# Side-chain swaps in a minibinder against a putative pterin-4-alpha-carbinolamine dehydratase

The target is a putative pterin-4-alpha-carbinolamine dehydratase from Cellulophaga.

Target sequence: MEALSILEIERILEQLDGWEYIDGAIETSFQFENFKEAFTIMTRIAFECEAQGHHPDWSNVYNSLHIRLNTHDVEGVTEKDFRLARAIESIVDSE

Starting binder sequence: GPYEVFKTKKGLEAFTQKLKDMMSDDMSPADAAEFKEKLEADPDAMAFFKANNFTAFMKDGQLVITGRGQ

Predicted structure:
């Protein structure tokens, strides 16, 4: 697995609303109605992370969920990060 | 192990519902602290936290949950 170039990353991000490339990672934030909803979604995302074998750096405070993805082995963004980001969007959209 | 039960659709739904049942409708600072205590007392919840490198702590009266990727 190789790190994507910045041009490849930015091209993919044009099709992935709400995500930004910052300091070697892709990031987004979600806002939910309350803590129960935010943590419930975080739990569902965590199960997907385990299924893919890939985990973000992330945080939850009350209704807010902040997610940062990169691939530490290559110190960059890879297709694993985008595959997980798309799955995260699908989980959030299904609620 | 208990984490593998969580990987099925039925297991995920049951675990998620258990976590929801630990939370109040309002998550005041006291409610958040109580939820944190319930999590720490539940072996399934702690296994889930360990598997995701989750850490839960109180900051300024709010429960903060962080996960560290690999």
């Amino acid at each position: 697995m190789e790190a994507l170039s910045i041009l490849e990353i930015e091209r993919i991000l044009e099709q992935l609303d709400g995500w930004e490339y910052i300091d070697g990672a892709i990031e987004t934030s979600f806002q939910f109605e309350n803590f129960k909803e935010a943590f419930t979604i975080m739990t569902r995302i965590a199960f997907e992370c385990e299924a893919q074998g890939h985990h973000p750096d992330w945080s939850n405070v009350y209704n807010s969920l902040h997610i940062r993805l990169n691939t530490h082995d290559v110190e960059g963004v890879t297709e694993k990060d985008f595959r997980l980001a798309r799955a995260i969007e699908s989980i959030v959209d299904s609620e | 192990g208990p984490y593998e039960v969580f990987k099925t659709k039925k297991g995920l739904e049951a675990f998620t519902q258990k976590l929801k049942d630990m939370m109040s409708d309002d998550m005041s600072p006291a409610d958040a602290a109580e939820f944190k205590e319930k999590l720490e007392a539940d072996p399934d919840a702690m296994a889930f936290f360990k598997a995701n490198n989750f850490t839960a702590f109180m900051k300024d009266g709010q429960l903060v949950i962080t996960g560290r990727g690999q």

All structures and outcomes here are computed, not measured, and real binding may differ.

1. With K7→S in a binder loop and L63→F in its second strand, predicted binding is unchanged. K7 only grazes target F47 and E50, so serine has little to lose. The ring at 63 rests on target F35, which leucine merely brushes, but the pair brings no net benefit and neither swap is kept.

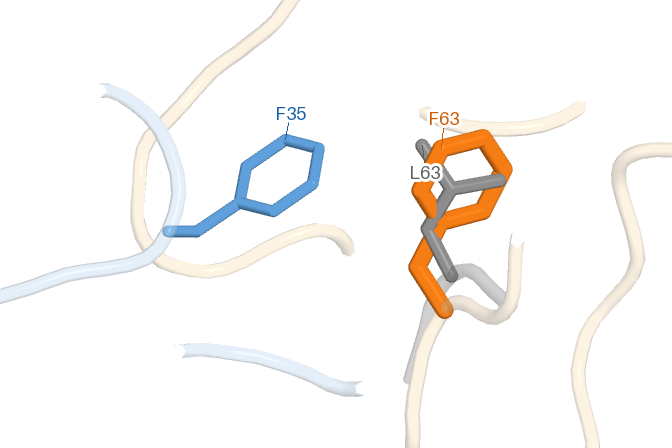
Binder swap L63→F beside target F35, with the old side chain in gray, the new one in orange and the target in blue. Throughout, dashed lines are the polar contacts of just the one model drawn; a bond that most other predictions lack is treated as absent in the text.

2. G67→R, in the binder's second strand, makes predicted affinity fall sharply. Arginine preserves the backbone hydrogen bond to target W58, lies against target H55 and W58, and bonds to the backbone of target P56. However, binder F15 loses target T43 and F47, and binder F48 also loses F47. Accommodating the long side chain probably shifts the binder off this patch, and glycine stays.

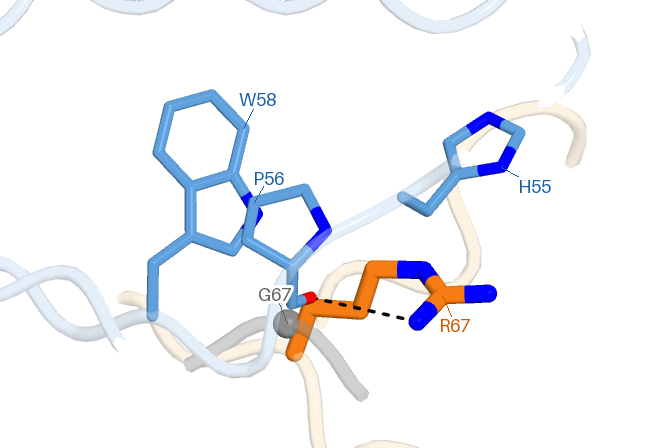
Binder swap G67→R with target H55, P56 and W58.

3. Combining M46→D in the binder's third helix with V64→I in its second strand is predicted to be harmless. Position 46 has no lasting contact with the target as either residue, and isoleucine meets target V61 just as the similarly branched valine does. The starting sequence remains the best design so far.

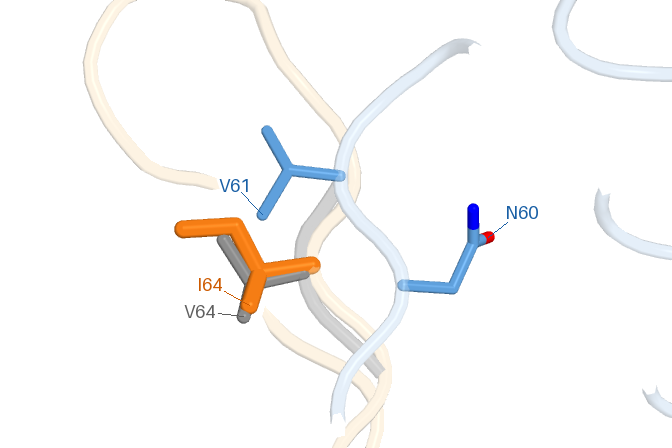
Binder swap V64→I with target N60 and V61.

4. When the binder takes F49→W in its third helix and F54→Y in its first strand, the modelled interface deteriorates. Position 49 still touches target F39. Tyrosine at 54 keeps target W58 but gives up M42 and A46, and binder I65 also loses target M42. The larger, more polar rings may fit this nonpolar surface less well, though either swap could be responsible. Both are dropped.

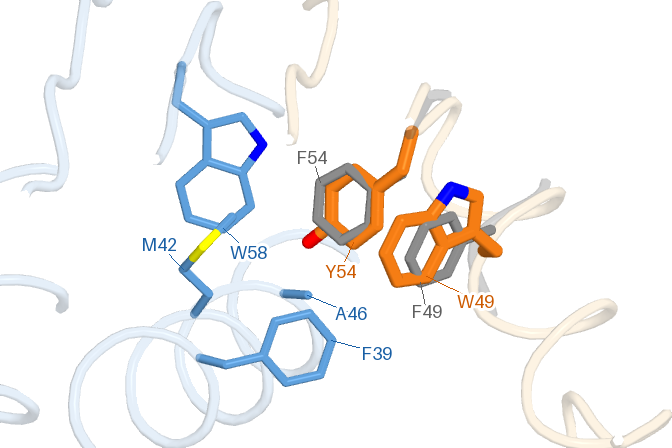
Binder swaps F54→Y and F49→W with target F39, M42, A46 and W58.

5. Y3→F, near the binder's N-terminus, leaves predicted affinity about level. Tyrosine lies against target E50, whereas phenylalanine hardly reaches it. The hydroxyl and this contact appear to contribute little, and the swap is not retained.

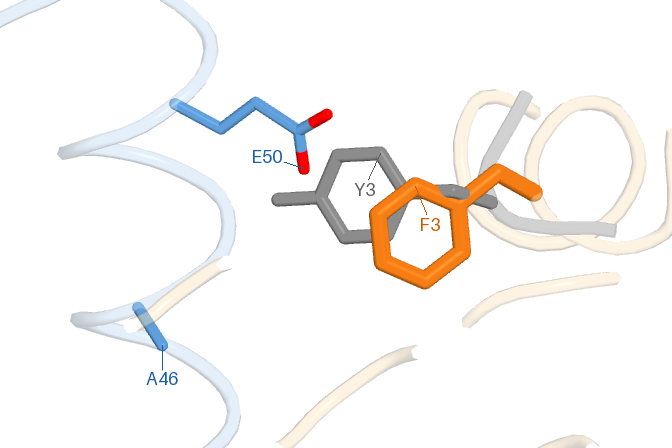
Binder swap Y3→F with target A46 and E50.

6. G69→T, in the binder's C-terminal loop, is computed to be unfavorable. Threonine maintains glycine's backbone hydrogen bonds to target P56 and D57, adds packing against target P56 and H72, and hydrogen-bonds to that histidine. These contacts do not explain the loss; the loop may depend on glycine's backbone freedom. G69 stays.

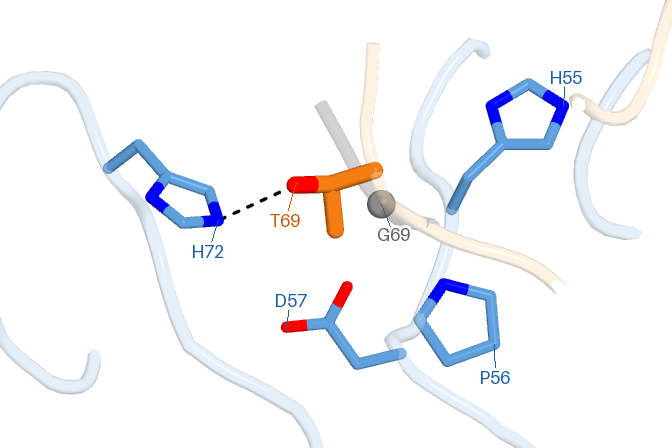
Binder swap G69→T with target H55, P56, D57 and H72.

7. With A32→F in the binder's second helix, predicted binding is improved. Alanine makes no stable contact, while phenylalanine reaches target F35 and Y62. Covering these aromatic side chains with another ring is the likely source of the gain. Elsewhere, binder D25 adds a backbone hydrogen bond to target N34, and binder Q62 leaves target V61. This variant becomes the best design so far.

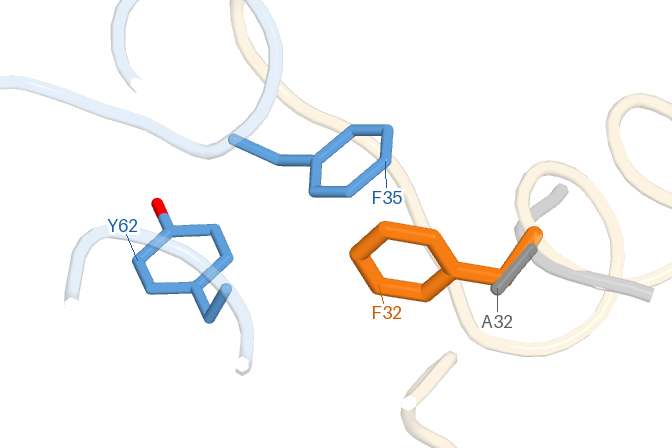
Binder swap A32→F with target F35 and Y62.

8. Pairing F6→A in the binder's N-terminal loop with F49→S in its third helix is predicted to be harmful. Alanine still contacts target F47, but serine abandons the contact that binder F49 makes with target F39. The lost aromatic packing is the more plausible cause, although the swaps are not tested separately. Neither is kept.

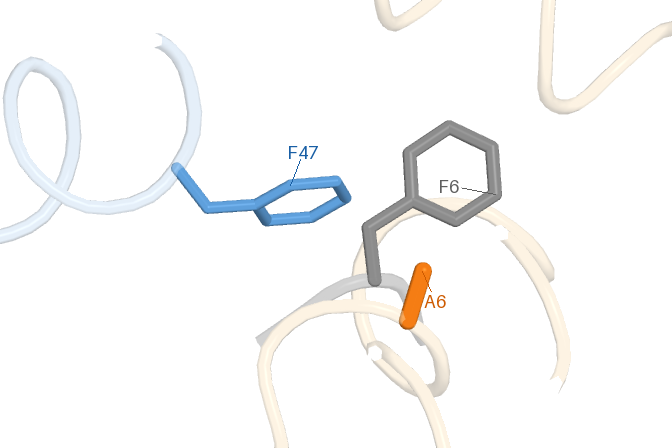
Binder swap F6→A with target F47.

9. When the binder takes F6→P in that loop and L12→Q in its first helix, predicted affinity rises. Both positions touch target F47 before and after. The new contact is elsewhere: binder N52 now lies against target H55 and hydrogen-bonds to it. A small adjustment in how the binder sits may underlie the gain, which cannot be assigned to either swap alone. Both join F32 in the best design so far.

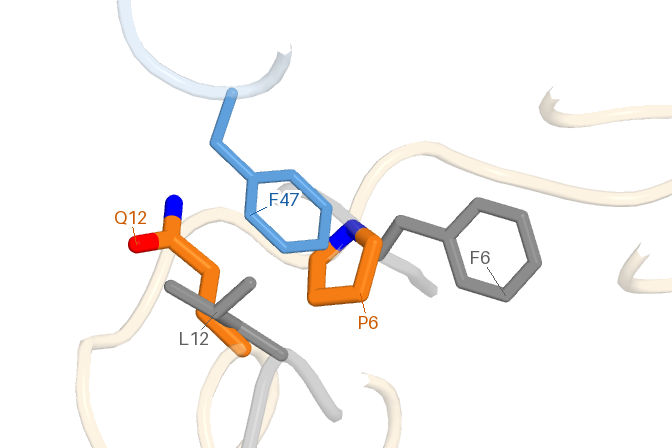
Binder swaps F6→P and L12→Q with target F47.

10. With Q12→M in the binder's first helix and M23→I in the following loop, predicted binding is greatly reduced. Position 12 still meets target F47, and position 23 still meets target F35, K36 and F39. Nearby, binder T16 takes over target T43 and T40 from binder F15 and K20. Branched isoleucine may seat less well than flexible methionine, but the contacts do not account for so large a loss. Neither swap is retained.

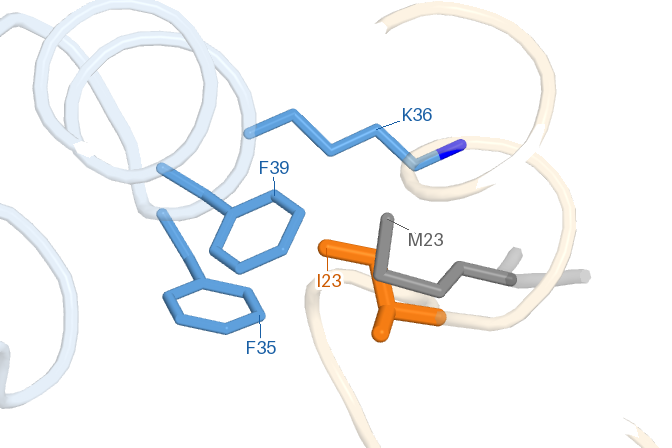
Binder swap M23→I with target F35, K36 and F39, the old binder superimposed on the new pose.

11. F15→L in the binder's first helix, together with F54→M in its first strand, is computed to be neutral. Leucine holds target F47 but loses T43, while methionine holds target M42 and W58 but loses A46. Binder Q62 and L63 gain target V61 and F35, respectively. Neither ring seems essential, and the best design so far stands.

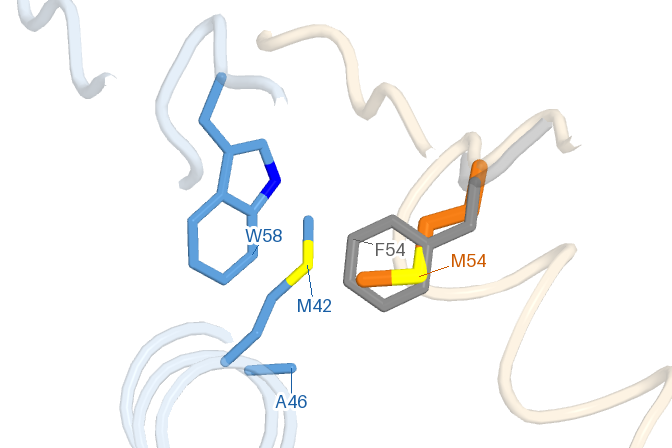
Binder swap F54→M with target M42, A46 and W58.

12. Combining F48→N in the binder's third helix with G67→S in its second strand makes predicted affinity fall. F48 spans target T43, A46 and F47, whereas the small, polar asparagine only skims F47. Serine keeps the backbone bond to target W58, but binder N52 loses its hydrogen bond to target H55. Lost hydrophobic cover, a side chain at 67, or both could be to blame, and the pair is dropped.

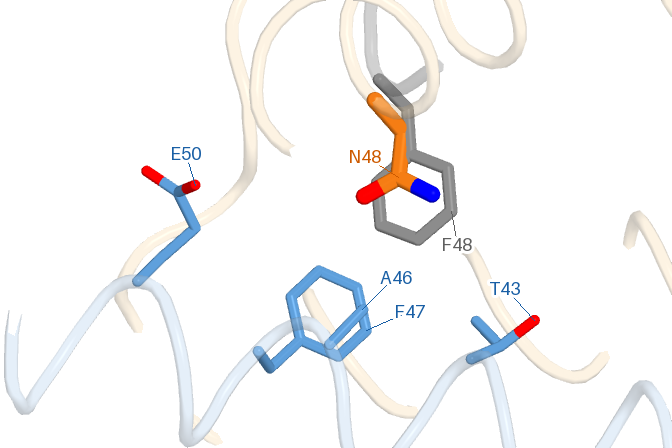
Binder swap F48→N with target T43, A46, F47 and E50.

13. After F32→Y in the binder's second helix and F54→A in its first strand, predicted binding is essentially unchanged. Tyrosine retains target F35 but not Y62, and alanine gives up target M42, A46 and W58. Binder N52 picks up target A46, perhaps compensating in part. F54 appears less important than its contacts suggest. Neither swap is carried forward.

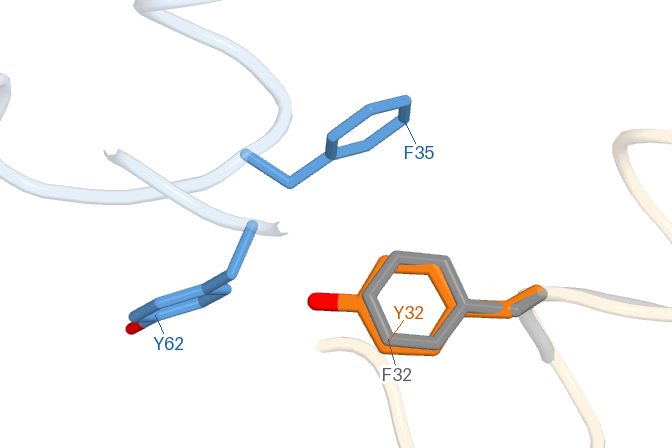
Binder swap F32→Y with target F35 and Y62.

14. With M23→D and D25→Q in the loop after the binder's first helix, the modelled interface deteriorates severely. Aspartate at 23 still meets target F35 and K36 and adds a backbone hydrogen bond to K36, but it loses target F39. Glutamine at 25 forfeits the salt bridge to target K36 and the backbone bond to target N34. Placing a charge against an aromatic surface and removing a paired charge are both plausible costs. M23 and D25 stay.

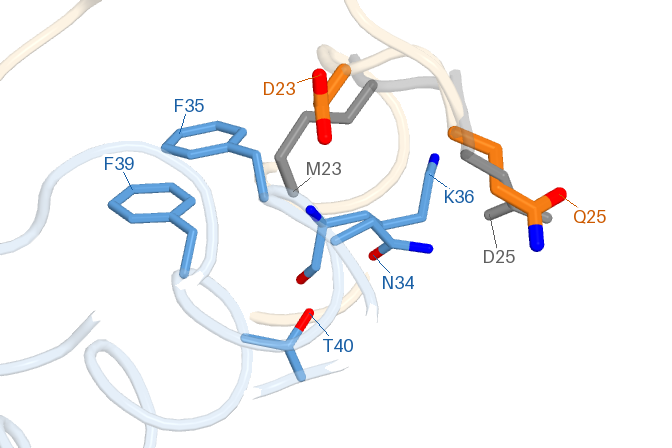
Binder swaps M23→D and D25→Q with target N34, F35, K36, F39 and T40.

15. On its own, the binder swap F15→L is predicted to be harmless. Leucine again keeps target F47 and releases target T43, which binder T16 now touches and hydrogen-bonds. A smaller hydrophobic residue seems sufficient here, but it offers no advantage and is not adopted.

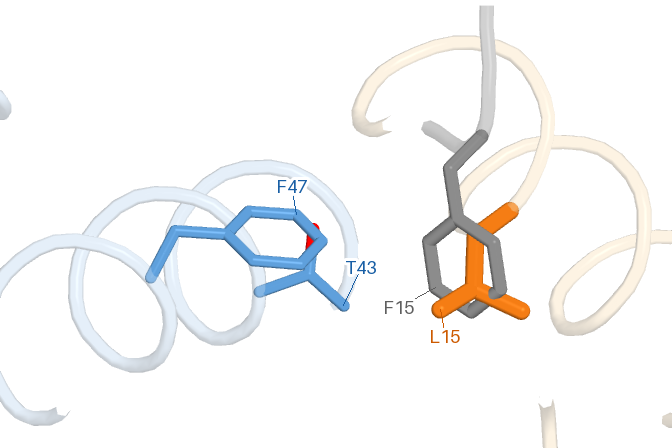
Binder swap F15→L with target T43 and F47.

16. I65→E, in the binder's second strand, is computed to be strongly unfavorable. Isoleucine nestles among target F35, F39 and M42 while its backbone pairs with target N60. Glutamate loses all of this and only brushes target W58 and S59, and binder L19 also parts from target F39. The cost of burying a carboxylate in a nonpolar site probably displaces the strand. The swap is rejected.

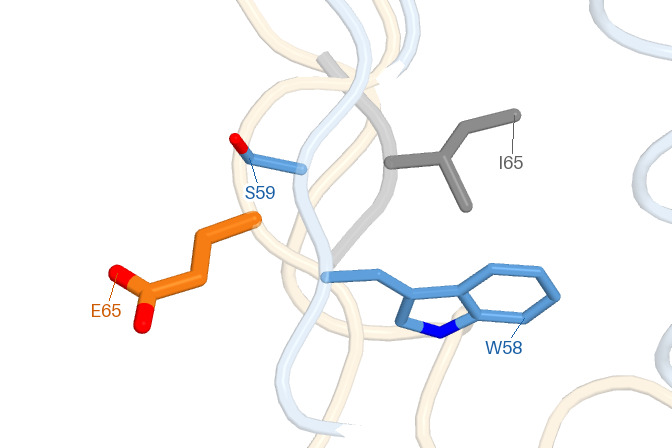
Binder swap I65→E with target W58 and S59, the old binder superimposed on the new pose.

The best design overall is variant 9, which carries F6→P, L12→Q and A32→F. Its predicted binding is greatly improved over the start, and its interface is modelled with confidence.

Final binder sequence: GPYEVPKTKKGQEAFTQKLKDMMSDDMSPADFAEFKEKLEADPDAMAFFKANNFTAFMKDGQLVITGRGQ

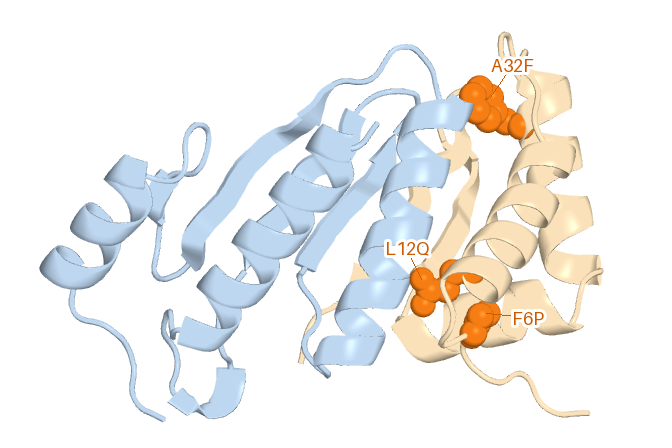
The whole final complex, with the target in pale blue, the binder in pale orange and the side chains that differ from the start as orange spheres.

The predictions favor a binder that covers the target's hydrophobic helical face, from F35 to F47, and pairs a strand with the target backbone at W58 and N60. Binder I65 serves both roles, and its position appears to need a nonpolar side chain. An aromatic residue at binder position 32, reaching target F35 and Y62, gives the only gain traced to a single swap.

Paired swaps suggest, less firmly, keeping binder F48 over target F47, binder F49 and M23 against target F39, and an acidic residue at binder position 25 beside target K36. Binder P6 and Q12 are favored together. Binder positions 3, 7, 15, 46, 63 and 64 tolerate the replacements tried, and position 54 accepts methionine or alanine in the combinations tested.

The predictions argue against a negative charge at binder position 65, small polar residues in place of the rings at 48 and 49, and added bulk at binder G67 and G69. At those glycines, larger residues can make new contacts with the target and still lower predicted affinity.